The target is a bacterial restriction endonuclease.

Target sequence: MELTELKDKIISSFTGSEKDLHQVLDLVEEDQAIFPFNEFKHLICNLLHKGGLSYDKYVEIRTEYISENPNLWIFEISAPRGFGEKFAQTYVQGKCSKLKKPSKKLDKNYSGEYDLWLDGITIEVKASRAVDSDSEEPLYMKALSRNTDKRFLMNFQQLKPQCCDVFIWVAVFRDQIVIWIMNSDEVTSNPLFSKGQHRGNIGKEGQLHIKHDNIQQLDKYELKDDDIESAIRKAAARKKASR

Starting minibinder: QELNEEERFVLDILVEYAKFIYEERGLPPPTREEIEQMMIDLKNRRPDLTLFQIGAMVSDLIVVRMLQQ

Modelled complex:
């Protein structure tokens, strides 16, 4: 089920009078000032709360569109950037229990500059959600599939390659999560890397700009069937071998 | 009934979501235990649901509970 059909499906499943439906729709429209990014979530929740949508119909509608777009609920949450990073770190740690949060006990030089530790390998995790950059729609309506032909821009910002050995990029599409793993030298030498010093940050920050027309340049770094631990160790080893 | 490791991952995300949306509105969020119980109840009622379907639906129940305030 496409998201454009979701509203019609919910309305056609409504159990009540036309007058009752219009009252709910008016309340949802008034409430959009509070939740401008999640209008369909508000519609579903208000109808469910007020009894205008049966539980069985709600489950049917919800499961149908999530089955095709398993990550869409992440876009519906519309969390701040901090939520997105927390999701990515938790997701990556869930794929490898050996990944540890850093501490001065593990790394006596630790100063808060990286996210994860693996046997002396320092790791930074960054996340971005793939959205239609030309759309004014709410975030979840502009969420893109992996094979989209639409224009998008995913910026991995505030990169400090001198502060970690390995970067893990978590790109969330509505239908897949894609992970790329690059050592810090591969990042700085990449033509997609931009040294953004616009804010006068002396930490030598940069950005990695991923777009529809350049994303294939990262294919060799994509985590495929290998376990994430092996991919991290191989990336770190490539750094040592190139020196 | 206890959640497995993957279910605890989704629970962690839902707890952060609840905290964000409730605190932005000056409301005390549901506790971790209350959200966990929502997941368990839904899983028991609908054992055919995938974990991410459970996550999506519990995120709705968090909003419905806020609307009941």
């Amino acid at each position: 089920m496409e998201l454009t059909e979701l509203k019609d499906k919910i309305i056609s499943s409504f159990t009540g009078s036309e007058k009752d439906l219009h009252q709910v729709l008016d309340l949802v429209e008034e409430d959009q000032a509070i939740f401008p990014f999640n209008e369909f979530k508000h519609l579903i929740c208000n109808l469910l709360h007020k009894g205008g949508l049966s539980y069985d119909k709600y489950v049917e509608i919800r499961t149908e569109y999530i089955s095709e777009n398993p990550n869409l609920w992440i876009f519906e949450i519309s969390a701040p950037r901090g939520f997105g990073e927390k999701f990515a770190q938790t997701y990556v740690q869930g794929k490898c229990s050996k990944l540890k949060k850093p501490s001065k006990k593990l790394d006596k030089n630790y100063s808060g500059e990286y996210d994860l530790w693996l046997d002396g390998i320092t790791i930074e995790v960054k996340a971005s959600r793939a959205v239609d950059s030309d759309s004014e729609e709410p975030l979840y309506m502009k969420a893109l599939s992996r094979n989209t032909d639409k224009r998008f821009l995913m910026n991995f910002q505030q990169l400090k390659p001198q502060c970690c050995d390995v970067f893990i990029w978590v790109a969330v599409f509505r239908d897949q999560i894609v992970i790329w793993i690059m050592n810090s030298d591969e990042v700085t030498s990449n033509p997609l890397f931009s040294k953004g010093q616009h804010r006068g940050n002396i930490g030598k920050e940069g950005q990695l700009h991923i777009k529809h027309d350049n994303i294939q340049q990262l294919d060799k770094y994509e985590l495929k069937d290998d376990d994430i631990e092996s991919a991290i160790r191989k990336a770190a080893a490539r750094k040592k071998a190139s020196r | 009934q206890e959640l497995n490791e993957e279910e605890r991952f989704v629970l962690d995300i839902l707890v952060e979501y609840a905290k964000f949306i409730y605190e932005e509105r000056g409301l005390p969020p549901p506790t971790r235990e209350e959200i966990e119980q929502m997941m368990i109840d839904l899983k028991n009622r609908r054992p055919d649901l995938t974990l991410f379907q459970i996550g999506a639906m519990v995120s709705d129940l968090i909003v419905v509970r806020m609307l009941q305030q």

All structures and changes in binding described here were predicted by computation, and none was measured experimentally.

## Mutant 1: F20V

F20V was predicted to leave binding essentially unchanged, so the starting design remained the running best. Phe20, in the binder's first helix, had rested against target Pro80, whereas valine found no steady partner. That ring contact apparently contributed little.

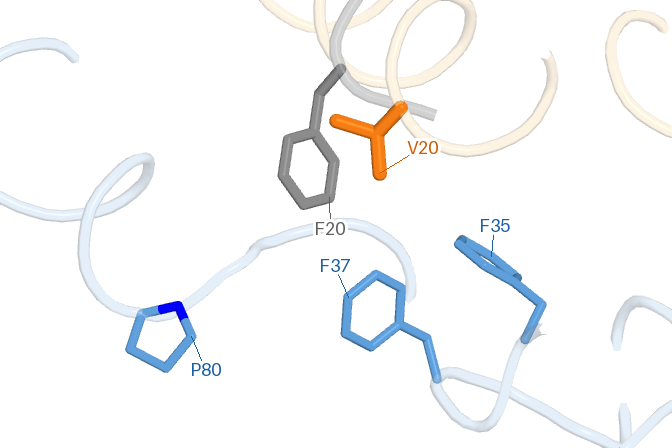
F20V near target Phe35, Phe37 and Pro80, with the old side chain in gray, the new one in orange and target residues in blue. Each close-up shows one of several predicted models, with close polar atoms joined by dashes; a bond that most other predictions lack is treated as absent in the text.

## Mutant 2: L67Q

L67Q was predicted to weaken binding greatly and was dropped. Leu67, near the end of the binder's third helix, had packed against target Cys45, Asn46 and His49. The mutant could not be placed reliably on the target, but a polar amide was probably a poor replacement for that hydrophobic packing.

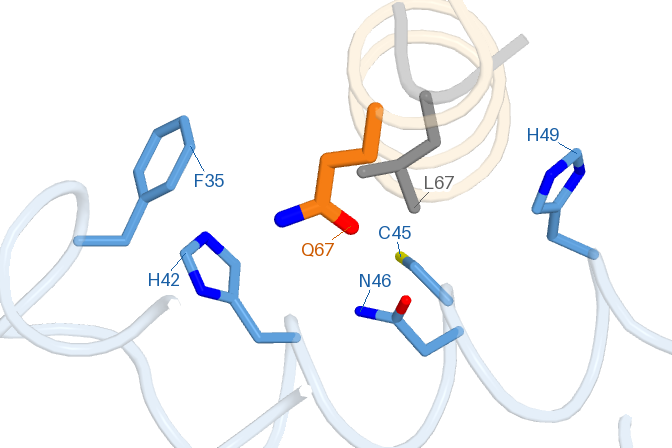
L67Q superimposed on the earlier design's pose, beside target Cys45, Asn46 and His49.

## Mutant 3: M57L

The M57L mutant was predicted to bind more weakly and was set aside. From the third helix, binder Met57 had lain across target Tyr58, Val59, Arg62 and Thr63. Leucine's branched end may have fitted this surface less well than flexible methionine, although no dependable model of the complex emerged to show it.

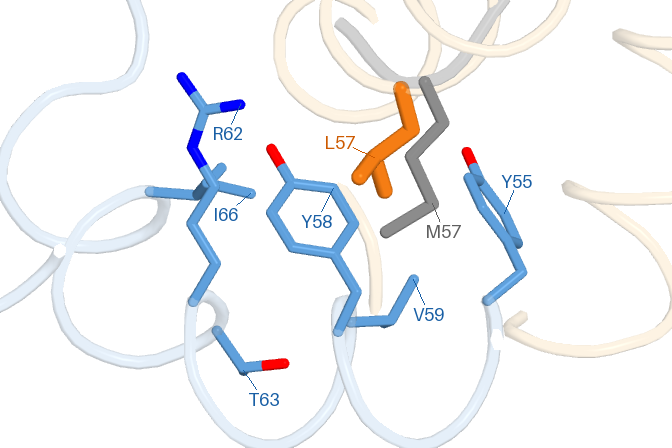
M57L with target Tyr58, Val59, Arg62 and Thr63.

## Mutant 4: F52L and S59Q

Together, F52L and S59Q were computed to be unfavorable, and neither was kept. In the binder's third helix, Phe52 had contacted target Pro70 and Trp73, while Ser59 had hydrogen-bonded to target Lys41. The new binding geometry was uncertain, and the cost could have come from losing the ring, lengthening the hydrogen-bonding side chain, or both.

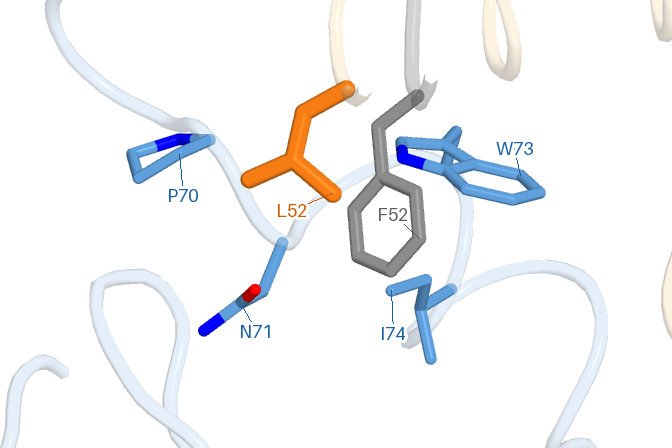
F52L beside target Pro70, Asn71, Trp73 and Ile74.

## Mutant 5: S59W

With S59W, the binder was predicted to bind much more weakly, so serine stayed. The substitution removed the hydroxyl that had bonded to target Lys41, and no convincing docked arrangement resulted. An indole was probably too bulky for a site that had held a small polar group.

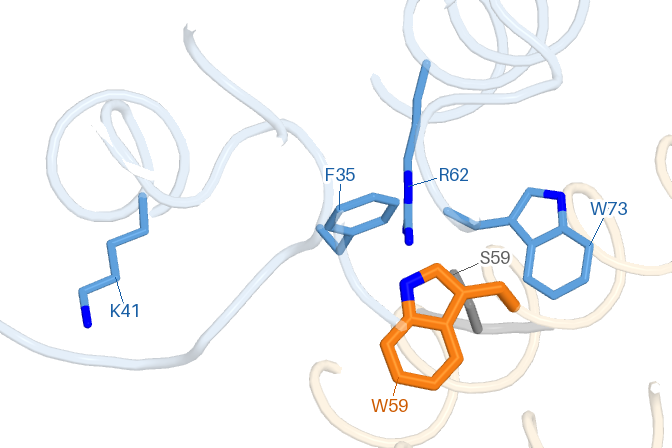
S59W among target Phe35, Lys41, Arg62 and Trp73.

## Mutant 6: R25Q and V64I

Combining R25Q with V64I was predicted to weaken binding, leaving the running best unchanged. Binder Arg25, in the first helix, had leaned on target Phe35, and binder Val64, in the third, had nestled against target Cys45, Leu48 and His49. Isoleucine might have crowded that patch, but the mutant's placement was unreliable and the two effects could not be separated.

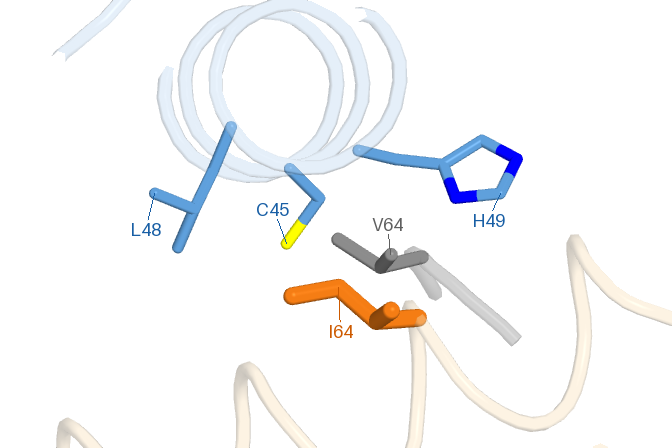
V64I with target Cys45, Leu48 and His49.

## Mutant 7: F9N and M57V

The mutant carrying F9N and M57V was predicted to bind more tightly and became the running best. In the first helix, binder Phe9 had packed against target Phe87, Thr90 and Tyr91. Asparagine instead hydrogen-bonded to the target backbone at Thr90 and touched Gly94. Binder Val57 kept only target Tyr58 from methionine's broader footprint.

Elsewhere, binder Val10 gained contact with target Trp73 and binder Ile13 with target Thr90 and Tyr91, while binder Tyr17 lost target Lys41. The smaller side chains may have let the helices settle differently, though neither substitution could be credited alone.

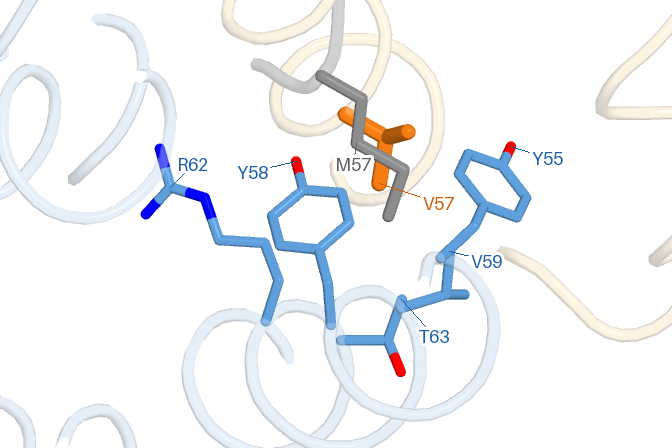
M57V with target Tyr58, Val59, Arg62 and Thr63.

## Mutant 8: G55V

G55V was computed to be unfavorable and was not carried forward. Gly55, in the binder's third helix, had only grazed target Trp73. Valine packed against that ring, but binder Val10 lost its own contact with it, and binder Asn9 and Ile13 parted from target Gly94 and Tyr91, respectively. The added bulk may have displaced the first helix, at a cost that new contacts with target Ala79 and Phe35 did not repay.

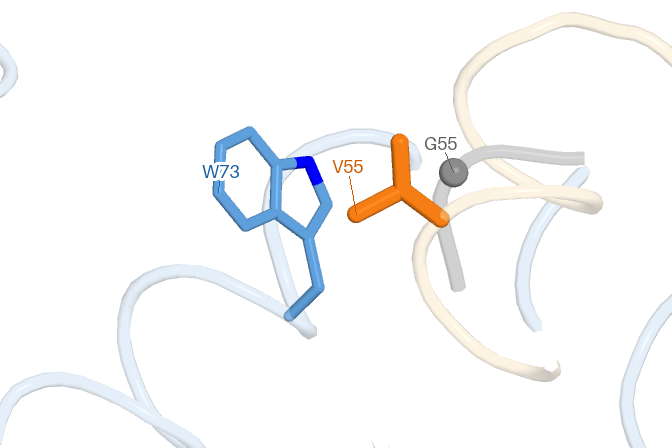
G55V next to target Trp73.

## Mutant 9: A56L and V57Y

A56L and V57Y together were predicted to weaken binding severely, and both were discarded. In the third helix, binder Ala56 had sat against target Ile66 and Trp73, and binder Val57 against target Tyr58. Enlarging both neighbors plausibly kept the helix from seating, although the modelled complex was too uncertain to confirm this.

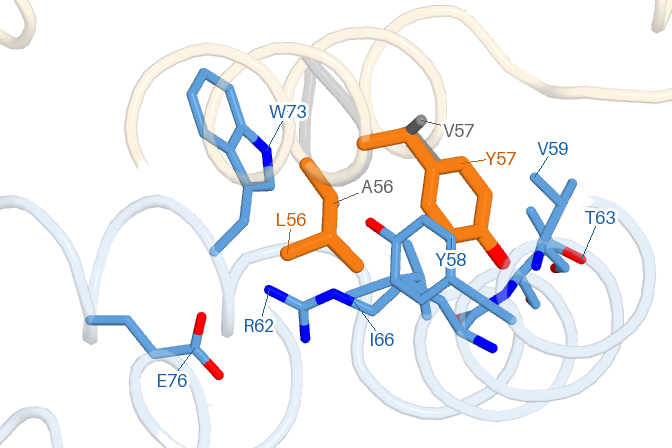
A56L and V57Y overlaid on the earlier design's pose, near target Tyr58, Arg62, Ile66 and Trp73.

## Mutant 10: D12N

D12N was predicted to strengthen binding and joined the running best. This first-helix position only brushed target Thr90, whether as aspartate or asparagine. Binder Asn9 gained a hydrogen bond to the backbone of target Gly94, while binder Ile13 and Leu61 lost target Tyr91 and Tyr55, respectively. Removing the negative charge may have helped indirectly, but the residue's own contacts did not explain the result.

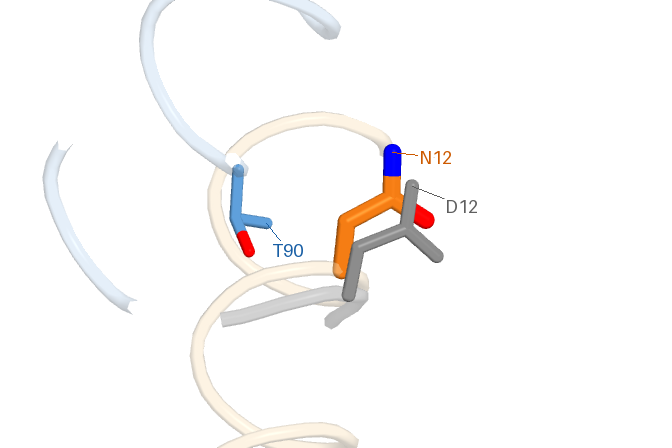
D12N beside target Thr90.

## Mutant 11: A56F

A56F was computed to be strongly unfavorable, so alanine was retained. Phenylalanine kept alanine's contacts with target Ile66 and Trp73 and also reached Arg62, Tyr65 and Glu76. Meanwhile, binder Asn9 lost its hydrogen bond to target Gly94. Despite touching more of the target, the ring probably acted as a wedge where a methyl group had allowed close approach.

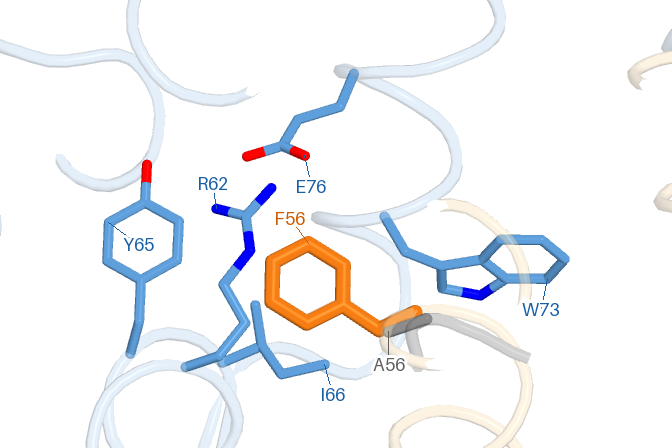
A56F among target Arg62, Tyr65, Ile66, Trp73 and Glu76.

## Mutant 12: F52N

The F52N mutant was predicted to bind more tightly and took over as the running best. By this stage binder Phe52 had been packing only against target Pro70. Asparagine preserved that contact and both packed against and hydrogen-bonded to target Trp73, suggesting that a compact polar partner suited the indole better than another ring. Farther away, binder Arg25 picked up target Ile34, and binder Val63 met target Phe35.

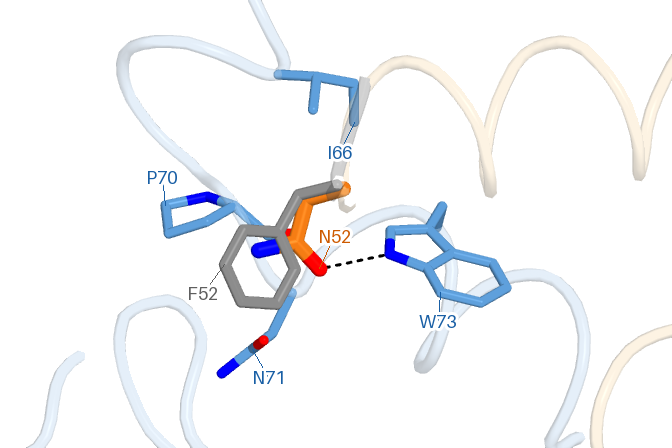
F52N with target Ile66, Pro70, Asn71 and Trp73.

## Mutant 13: L49I and A56I

Pairing L49I with A56I was predicted to weaken binding, and the pair was dropped. Leu49, in a binder loop, had touched target Thr63, whereas isoleucine made no lasting contact. Binder Ile56 kept target Ile66 and Trp73 but lost Arg62, which alanine contacted in the running best. Either loss could have mattered, though the result was consistent with limited room at position 56.

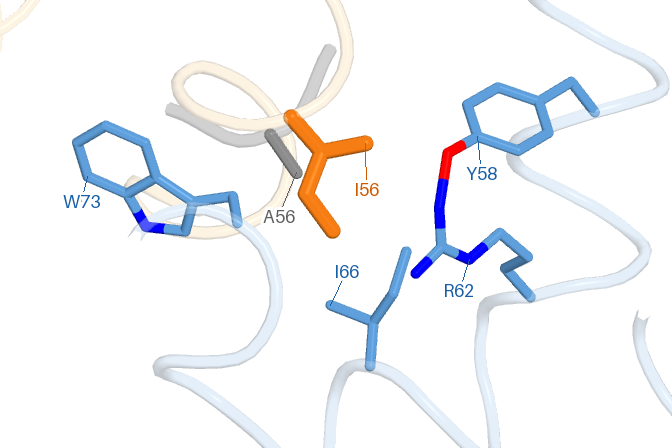
A56I with target Tyr58, Arg62, Ile66 and Trp73.

## Mutant 14: R25K

R25K was computed to be roughly neutral and was not adopted. Binder Arg25 had packed against target Ile34, while lysine merely skimmed Ile34, Phe35 and Pro36. Binder Ile13 also gained contact with target Thr90. With the positive charge preserved, the exact packing at position 25 seemed to matter little.

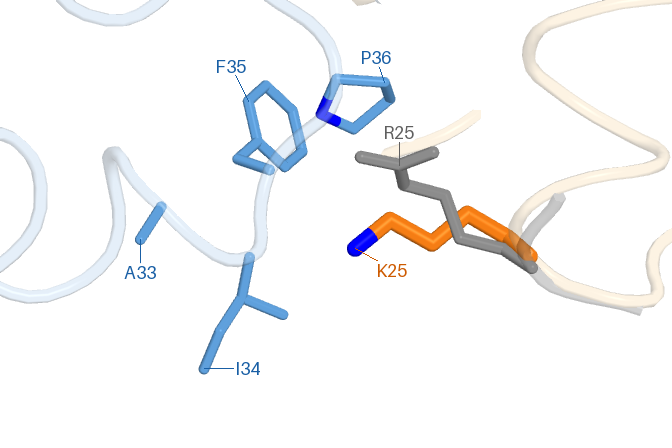
R25K near target Ala33, Ile34, Phe35 and Pro36.

## Mutant 15: V57F

With V57F, the design was predicted to bind more weakly, and valine stayed. Where valine had touched only target Tyr58, phenylalanine also reached Tyr55, Val59 and Arg62, with a backbone hydrogen bond to Tyr55. However, binder Leu49 and Gln53 lost their packing against target Thr63, as did binder Asn52 against target Trp73. The ring seems to have gained its contacts by loosening the start of the third helix.

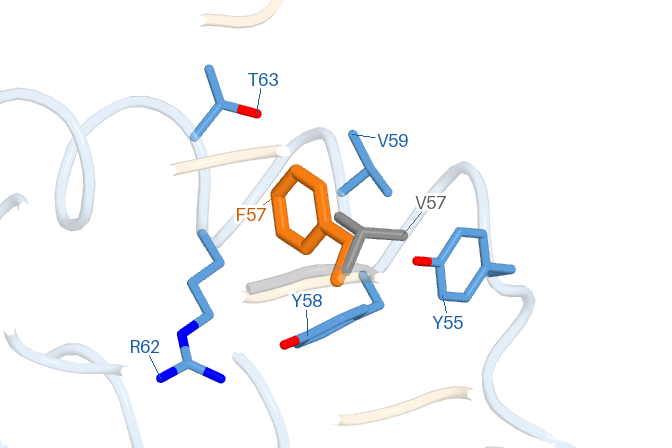
V57F among target Tyr55, Tyr58, Val59, Arg62 and Thr63.

## The final design

The best design overall was mutant 12, which carried F9N, D12N, F52N and M57V and was predicted to bind far more tightly than the starting minibinder, with a confidently modelled interface.

Final sequence: QELNEEERNVLNILVEYAKFIYEERGLPPPTREEIEQMMIDLKNRRPDLTLNQIGAVVSDLIVVRMLQQ

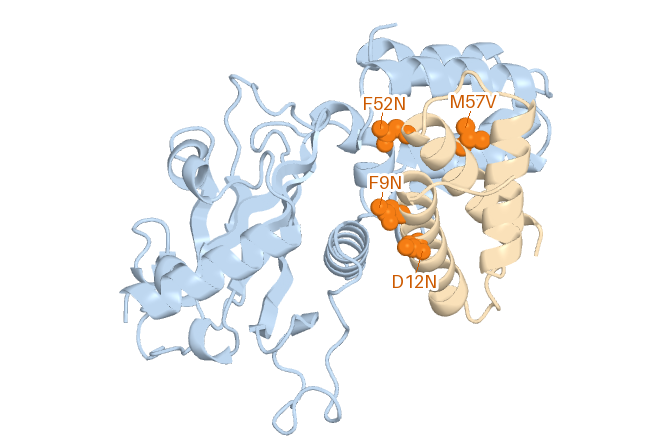
The whole final complex, with the target in pale blue, the binder in pale orange and the side chains changed by F9N, D12N, F52N and M57V as orange spheres.

## What this target wants from a binder

The predictions favored a closely seated third helix, with small Ala56 against target Arg62, Ile66 and Trp73, compact Val57 against target Tyr58, and hydrophobic Val64 and Leu67 around target Cys45 and His49. Polar residues suited positions with a hydrogen-bond partner: binder Asn52 for target Trp73, and binder Ser59 for target Lys41. Binder Asp60 formed salt bridges with target Lys41 and Arg62, and binder Gln53 bonded to the backbone of target Thr63, although neither was varied.

On the first helix, the favored design set hydrophobic Val10 and Ile13 against target Trp73, and aromatic Tyr17 against target Lys41, Ile77 and Phe83. Binder Asn9, tested only alongside M57V, reached the target backbone, and a neutral amide was preferred to an acid at position 12. Binder positions 20 and 25 each tolerated a single substitution.

The predictions argued against bulk at binder positions 55, 56 and 59, an aromatic ring or leucine at 57, and a polar amide at 67. Larger side chains could touch more of this target and still weaken predicted binding, probably by disturbing the fit elsewhere.